Antibody Fv variants against a DUF465 domain-containing protein

A largely helical surface that mixes aliphatic side chains with charges of both signs poses a problem of balance: a binder must cover the nonpolar patches without leaving buried polar groups unpaired. The DUF465 domain-containing protein from Pseudomonadota presents such a site, bordered by a stretch of loop.

Target sequence: MSDETFDEVTSLRTRLEELRSEHRDLDEAIARLSQAPGDDELMLRRLKKRKLALKDRIAAIEHLLTPDERA

Starting Fv: VH: QVQLVQSGAEVKKPGASVKVSCKASGYTSTGLVINWVRQATGQGLEWMGWMLLDLDLLGYAQKFQGRVTMTRNTSISTAYMELSSLRSEDTAVYYCARFKFYPSKPGSYSMDVWGQGTTVTVSS VL: QSVLTQPPSVSAAPGQKVTISCSGSSSNIGRFAVYWYQQLPGTAPKLLIYSNNKRPSGIPDRFSGSKSGTSATLGITGLQTGDEADYYCGTADSSLVMRVVFGGGTKLTVL

A model of the two together, with the target as the first chain:
Amino acid sequence: MSDETFDEVTSLRTRLEELRSEHRDLDEAIARLSQAPGDDELMLRRLKKRKLALKDRIAAIEHLLTPDERA
Amino acid sequence: QVQLVQSGAEVKKPGASVKVSCKASGYTSTGLVINWVRQATGQGLEWMGWMLLDLDLLGYAQKFQGRVTMTRNTSISTAYMELSSLRSEDTAVYYCARFKFYPSKPGSYSMDVWGQGTTVTVSS
Amino acid sequence: QSVLTQPPSVSAAPGQKVTISCSGSSSNIGRFAVYWYQQLPGTAPKLLIYSNNKRPSGIPDRFSGSKSGTSATLGITGLQTGDEADYYCGTADSSLVMRVVFGGGTKLTVL
Repeated sequence: MSDETFDEVTSLRTRLEELRSEHRDLDEAIARLSQAPGDDELMLRRLKKRKLALKDRIAAIEHLLTPDERA
Repeated sequence: QVQLVQSGAEVKKPGASVKVSCKASGYTSTGLVINWVRQATGQGLEWMGWMLLDLDLLGYAQKFQGRVTMTRNTSISTAYMELSSLRSEDTAVYYCARFKFYPSKPGSYSMDVWGQGTTVTVSS
Repeated sequence: QSVLTQPPSVSAAPGQKVTISCSGSSSNIGRFAVYWYQQLPGTAPKLLIYSNNKRPSGIPDRFSGSKSGTSATLGITGLQTGDEADYYCGTADSSLVMRVVFGGGTKLTVL
């Protein structure tokens, strides 16, 4: 693997783990907010939209990596 | 449906730079990956690199490393490819194309939507 | 030189069948899905076959793809004069900095 390919893969893997962590944190926040009395529906809708955007970005990076390149 | 519309033809002198734009329309979702591919007259397709528009993630083909710069403006869903230190052999049609990802094989992707092409002529 | 090898040209009469080969290695065709693009004269390439053997909507079933080992084949039956075009195979490659590799292209002439 060339240095250039290795740097690209490392950047993708690092970013993928960051996005996966953020997605997990959002998932937990959405679950808690959905169960609280007097939920702010606008906030919940915004969190769900952000979660969907993260899902799209995660999927793109996963497809740009081969199985061997994923963490 | 997604469409890619590119900027118009360019005529440049050797040593100059050219910047080609590619605007995505049709409400492409987050996670859009744009490729740049060029084709000299009577020649085959040559991949130049890719960019994930929403993020600062990109990759350049080794041949173009150091001469190509890919940027974007996400507010108008537009990707840019700039090629510097132009030579006559850079005369080509430059295409942008969207990666389509398929779940059947990891690391598998194809270019299902192509821009119309931008002719760049480099002459003295 | 292209990473994937295609014959430079093929020809056949209307109504006949032709095949176009694409030869690669274990780092590309042997590992990743193969895609075929059709480029009609003066136009951008168009996706013809994806995932080795699948057709996008609007591509007639007389176009077919297959893959065996490190080689792929595009088959075209019932040739029409409108099929005259350049045909490119493409895939990924794990041994190069490049994420995308193409064949050199095959010019199909319908006589």

Residues are numbered sequentially along each chain, not by an antibody convention. All structures and outcomes here are predictions, with no binding measurements behind them.

The starting Fv is the first reference, and a variant that outperforms the reference replaces it. At the outset, VH Val33, Trp50, Phe99 and Phe101 gather around target Leu64, while VH Leu52, Leu55 and Leu57 together cover target Leu12, Arg15, Arg57 and Ile61. Salt bridges join VH Asp54 to target Arg57 and VL Arg99 to target Glu8.

VL R99H, in CDR-L3, underperforms the reference in silico. The arginine pairs with target Glu8, whereas the histidine variant cannot be placed reliably on the target. Histidine is shorter and mostly neutral, so it probably lacks the reach and charge for that salt bridge.

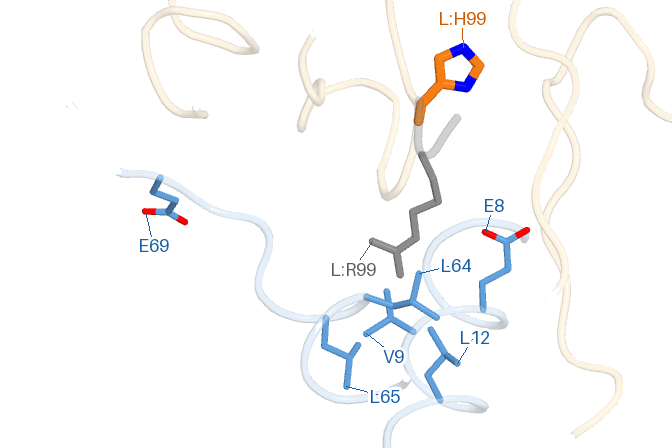
VL R99H is shown with the old side chain in gray, the new one in orange and target residues, including Glu8, Leu12 and Leu64, in blue. In every panel, a dashed line is a polar contact in that particular model; the text goes by what most predictions agree on, which may be fewer bonds.

With VH V33R in CDR-H1, the Fv underperforms in silico. The valine rests against target Leu64, and no dependable complex emerges with arginine. A long, charged side chain seems ill suited to this nonpolar contact.

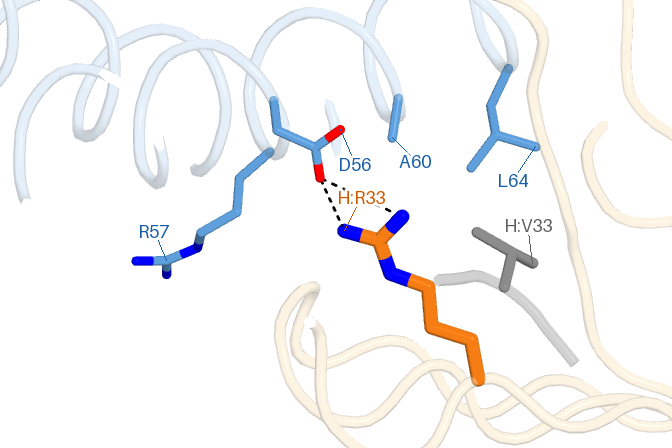
VH V33R is shown near target Asp56, Arg57, Ala60 and Leu64.

The variant combining VH T30M in CDR-H1 with VH S108D in CDR-H3 outperforms the reference in silico, and both mutations are carried forward. Met30 keeps the threonine's packing against target Ala53 and Arg57 but gives up its hydrogen bonds to Asp56 and the Ala53 backbone. Ser108 only grazes target His63, and Asp108 has no persistent partner. VH Asp54 also stops packing against target Arg57. These contacts do not explain the gain, and neither mutation can be credited alone.

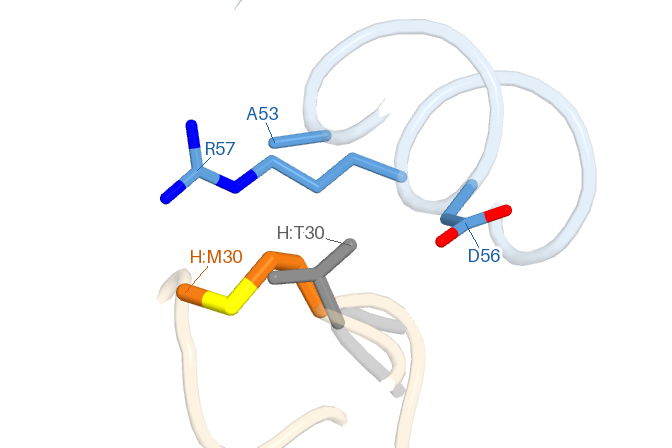
VH T30M is shown with target Ala53, Asp56 and Arg57.

VH L55F in CDR-H2, together with VL V97I in CDR-L3, underperforms by a wide margin in silico. In the reference, Leu55 lies against target Arg15, Arg57 and Ile61, and Val97 against target Val9 and Leu12. The variant has no trustworthy docked arrangement. Both mutations add bulk, so crowding is plausible, although either could be responsible.

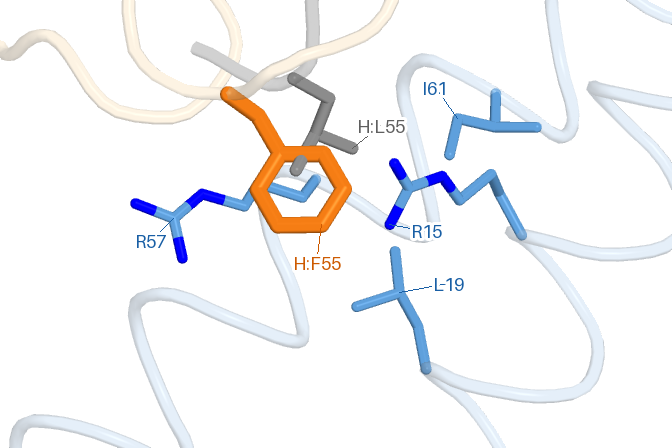
VH L55F is shown among target Arg15, Leu19, Arg57 and Ile61.

The VH V33M variant strongly underperforms in silico. Its position on the target is uncertain, leaving no clear counterpart to the valine's contact with target Leu64. Since neutral methionine and charged arginine both do worse here, side-chain length is a likelier common cause than charge.

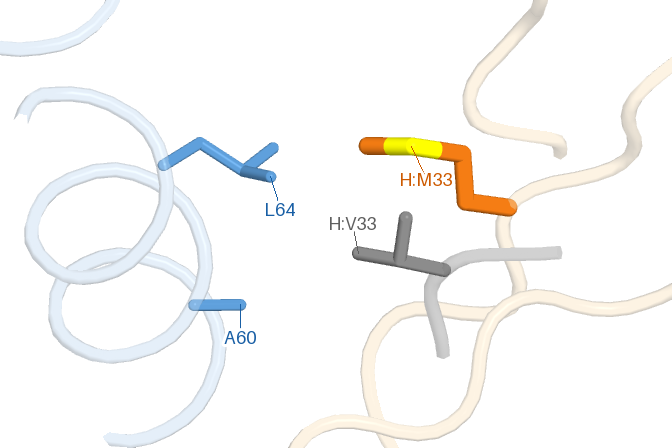
VH V33M is shown beside target Ala60 and Leu64.

VL M98V, in CDR-L3, outperforms the reference in silico and is retained. Both residues pack against target Leu64 and share a main-chain hydrogen bond with it. The differences lie at target Glu8, which gains a hydrogen bond and packing from VH Trp50 and loses a bond to the VH Tyr60 backbone. The compact, branched valine may let the neighboring residues settle more favorably, an indirect effect that remains an inference.

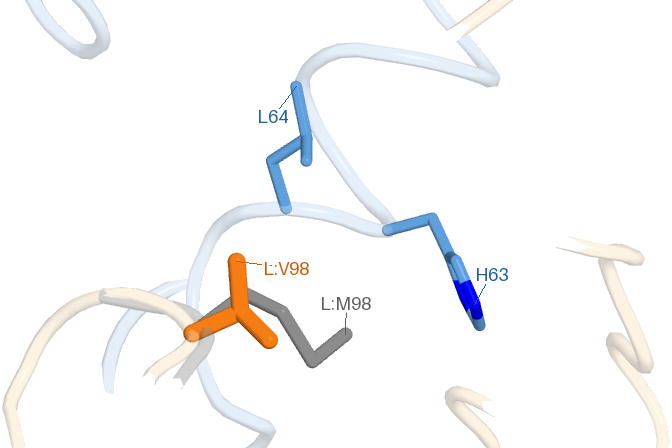
VL M98V is shown with target His63 and Leu64.

Introducing VH Y109I into CDR-H3 gives a variant that greatly underperforms in silico. The tyrosine packs against target His63 and hydrogen-bonds to its backbone, while isoleucine makes no lasting contact. VH Trp50 and VL Val97 also lose their packing against target Glu8. The reach of the ring and its hydroxyl group probably matter, and isoleucine supplies neither.

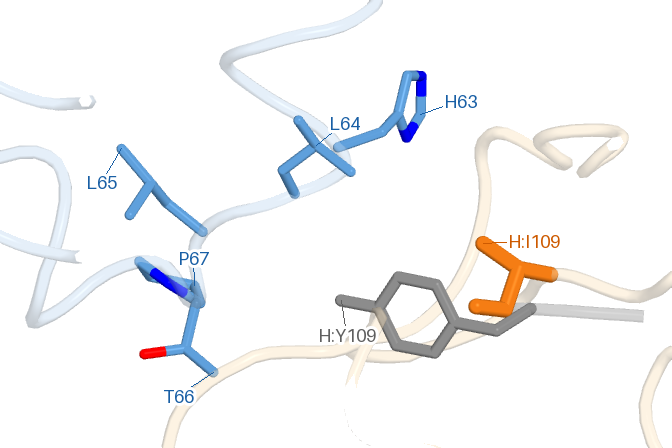
VH Y109I is shown alongside target His63 through Pro67.

In silico, VH L55I underperforms the reference heavily. The leucine lies against target Arg57 in this reference, and the isoleucine variant yields no reliable complex. Because the two residues are isomers, shape is the likely issue: branching next to the backbone may disturb the loop or its fit along the arginine.

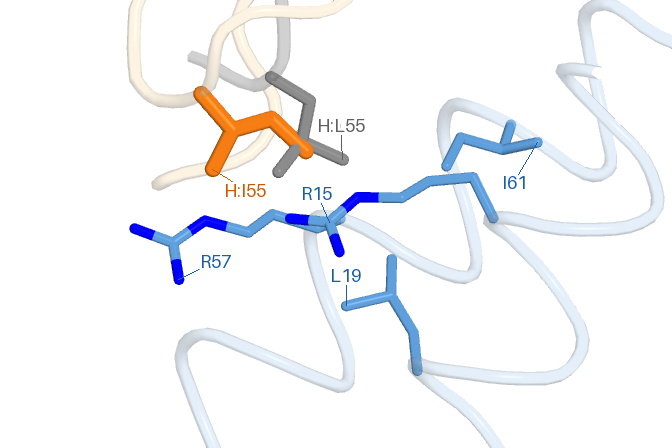
VH L55I is shown among target Arg15, Leu19, Arg57 and Ile61.

The VL R99S variant underperforms severely in silico. Arg99 by now hydrogen-bonds to target Thr5 as well as pairing with Glu8, and serine holds on to neither. Packing is also lost between VH Val33 and target Leu64, VH Trp50 and target Glu8, and VH Gln65 and target Glu4. As with histidine, the result suggests that this position needs a long, positively charged side chain.

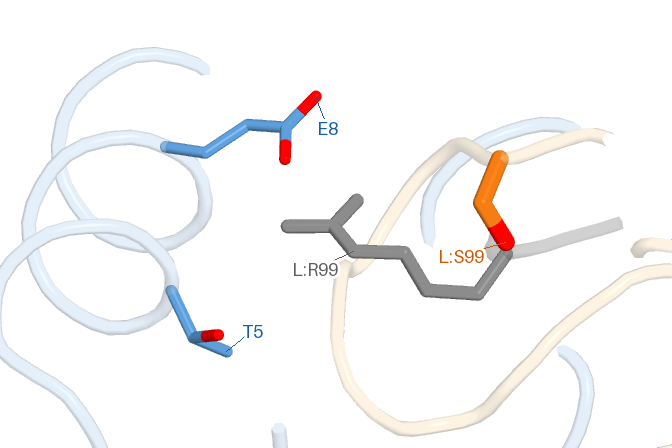
VL R99S is shown with target Thr5 and Glu8.

When VH L52V in CDR-H2 accompanies VH Y109D, the variant underperforms by a large margin in silico. Leu52 covers target Ala60, Ile61 and Leu64, and Tyr109 engages target His63, but the contacts of their replacements cannot be assigned with confidence. Both side chains become shorter, which may cost packing, though their separate effects are unknown.

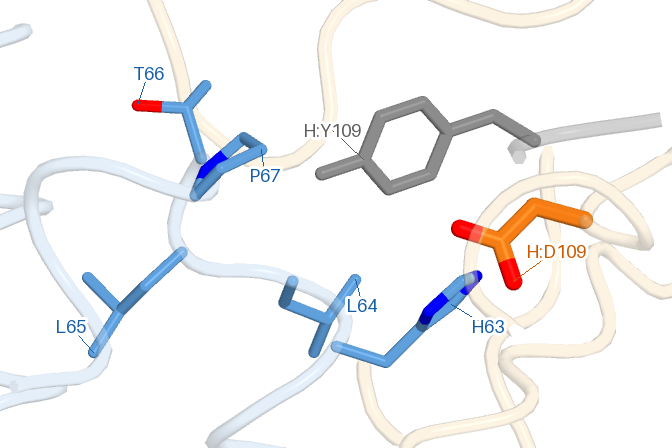
VH Y109D is shown near target His63 through Pro67, with the variant laid onto the reference pose.

Pairing VH Y109D with VL R99Y produces a variant that sharply underperforms in silico. The mutations remove the ring that meets target His63 and the cation that meets target Thr5 and Glu8, and no credible binding mode is found. This agrees with the single mutations at both positions without showing which loss costs more.

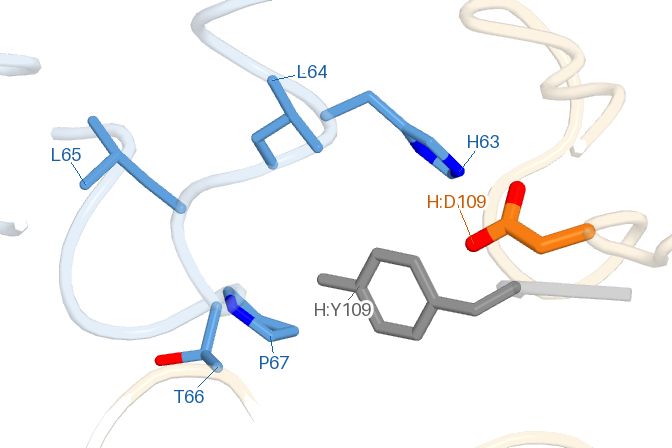
VH Y109D is shown beside target His63 through Pro67, with this variant superimposed on the reference pose.

VH P106E, in CDR-H3, performs about level with the reference in silico and is not carried forward. Proline packs against target Pro67, which glutamate only brushes. That contact appears to contribute little, or its loss is offset in a way the contacts do not reveal.

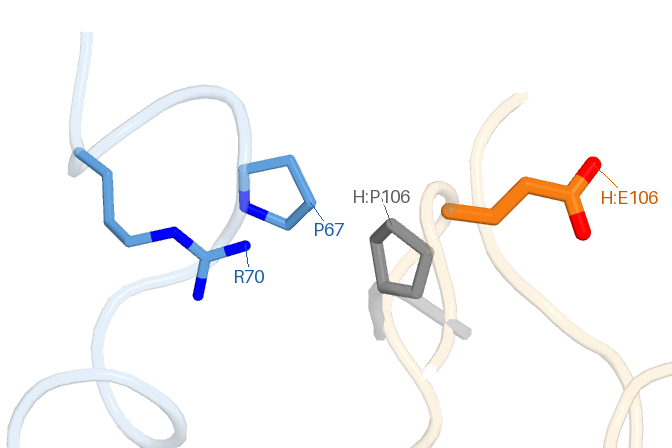
VH P106E is shown with target Pro67 and Arg70.

With VL A92R in CDR-L3, the variant outperforms in silico and becomes the reference. Alanine has no stable contact, whereas arginine hydrogen-bonds to target Thr66 and the backbone of His63 and Leu64. VL Arg31 also gains a hydrogen bond to the target Pro67 backbone and packing against Glu69. Carbonyl groups at the end of a helix often lack partners, which may explain why a long, cationic hydrogen-bond donor suits this spot.

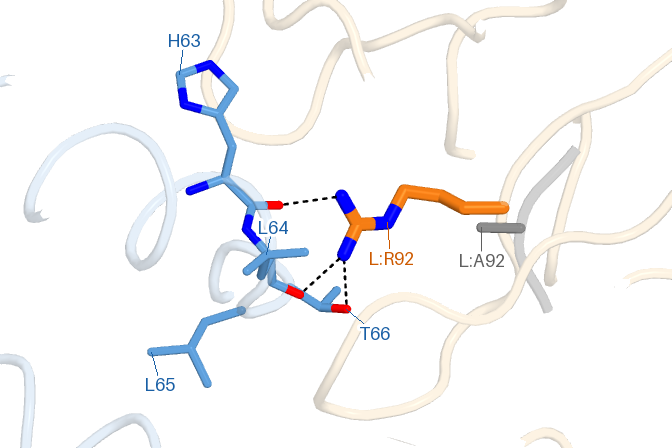
VL A92R is shown with target His63, Leu64, Leu65 and Thr66.

VL V97Y underperforms the reference greatly in silico. Valine sits against target Glu8, Val9 and Leu12 while its backbone bonds to Thr66; tyrosine instead lies against target Met1 and Thr5. Elsewhere, VL Arg92 gains a salt bridge to target Glu69 and VL Arg99 reaches target Leu64. However, VH Val33 leaves that leucine, and hydrogen bonds from VH Tyr102 to target His63 and VL Arg31 to target Pro67 disappear. The ring is probably too large for the valine's place and shifts the binding mode.

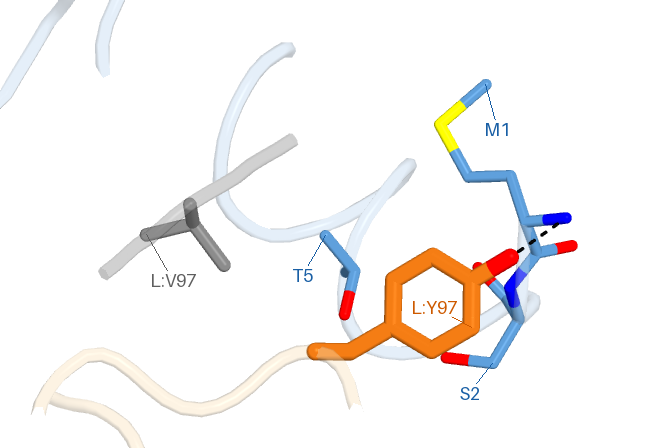
VL V97Y is shown near target Met1, Ser2 and Thr5, with the reference binder laid onto the variant's pose.

A variant carrying VH W50Y in CDR-H2 and VL R31K in CDR-L1 strongly underperforms in silico. Tyr50 preserves the hydrogen bond to target Glu8 but not the tryptophan's packing against Glu8, Leu12 and Leu64. Lys31 loses the arginine's hold on target Pro67 and Glu69. Other contacts shift as well: VH Tyr109 now meets target Leu64, for example, while VL Phe32 leaves target Thr66. The smaller ring, the missing guanidinium group or both may account for the decline.

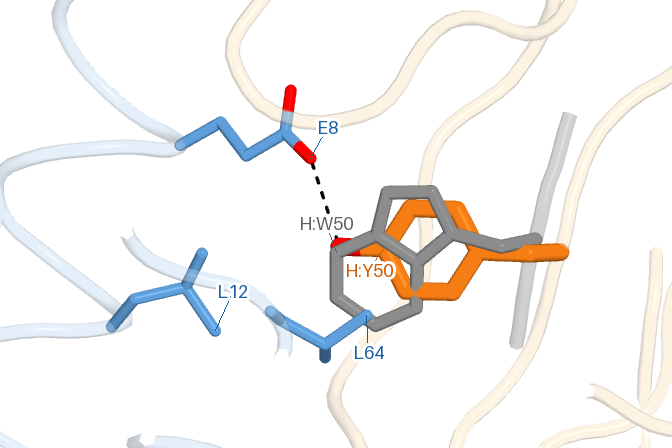
VH W50Y is shown with target Glu8, Leu12 and Leu64.

Together, VH D54Y in CDR-H2 and VL F32R in CDR-L1 underperform by a wide margin in silico. Position 54 trades its salt bridge with target Arg57 for a hydrogen bond from its own backbone, and Arg32 scarcely reaches target Thr66, where the phenylalanine packs. New backbone hydrogen bonds form elsewhere, but VH Met30 and Val33 lose packing against target Arg57 and Leu64, respectively, and VH Trp50 loses its bond to target Glu8. Lost charge pairing and lost aromatic packing are both plausible causes.

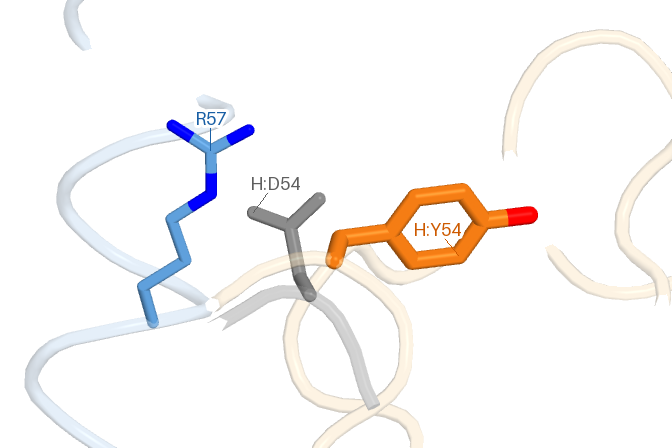
VH D54Y is shown beside target Arg57.

The CDR-H1 mutation VH G31K underperforms heavily in silico. Glycine lightly contacts target Asp56 and Ala60, and the lysine variant cannot be positioned with confidence. Although Asp56 offers an opposite charge, there may be too little room for lysine, or the loop may depend on glycine's flexibility.

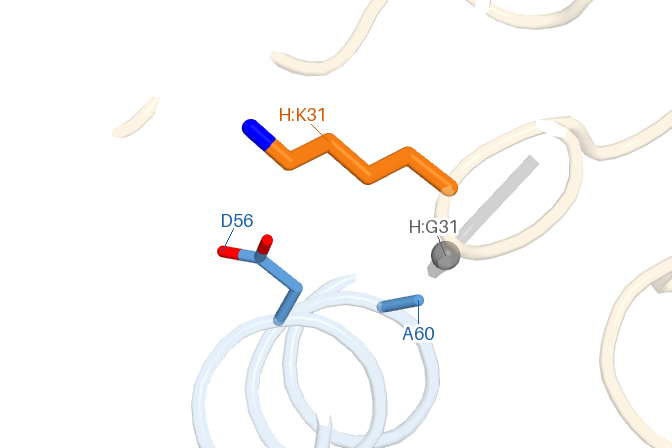
VH G31K is shown with target Asp56 and Ala60.

The best design in the series carries VH T30M and S108D with VL M98V and A92R. It far outperforms the starting Fv in silico, and its interface is predicted with moderate confidence.

Final Fv: VH: QVQLVQSGAEVKKPGASVKVSCKASGYTSMGLVINWVRQATGQGLEWMGWMLLDLDLLGYAQKFQGRVTMTRNTSISTAYMELSSLRSEDTAVYYCARFKFYPSKPGDYSMDVWGQGTTVTVSS VL: QSVLTQPPSVSAAPGQKVTISCSGSSSNIGRFAVYWYQQLPGTAPKLLIYSNNKRPSGIPDRFSGSKSGTSATLGITGLQTGDEADYYCGTRDSSLVVRVVFGGGTKLTVL

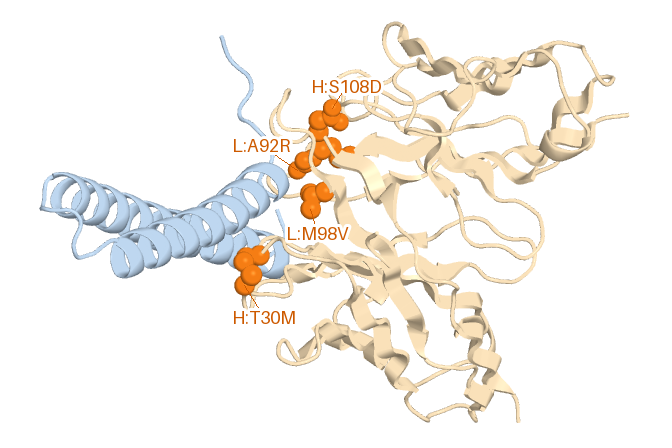
The whole final complex is shown with the target in pale blue, the binder in pale orange and the side chains that differ from the start as orange spheres.

The predictions favor a closely fitted nonpolar surface over target Leu12, Ala60, Ile61 and Leu64. It is built from large aromatics at VH 50, 99 and 101, leucines at VH 52 and 57, and compact valines at VH 33, VL 97 and VL 98, although the roles of VH 57, 99 and 101 rest on modelled contacts alone. Beside target Arg57, they favor leucine at VH 55 and probably aspartate at VH 54. VH Met30 and Asp108 are supported only as a pair.

Around this core, predicted binding benefits from long hydrogen-bond donors: arginine at VL 99 for target Thr5 and Glu8, arginine at VL 92 for the helix end at target His63 and Leu64, and possibly arginine at VL 31 for the loop beyond. Tyrosine is preferred at VH 109, even though it is not among the final model's main contacts, while VH 106 tolerates glutamate. The predictions disfavor adding bulk at VH 31, VH 33 or VL 97, moving the branch point at VH 55, and removing the positive charge at VL 99.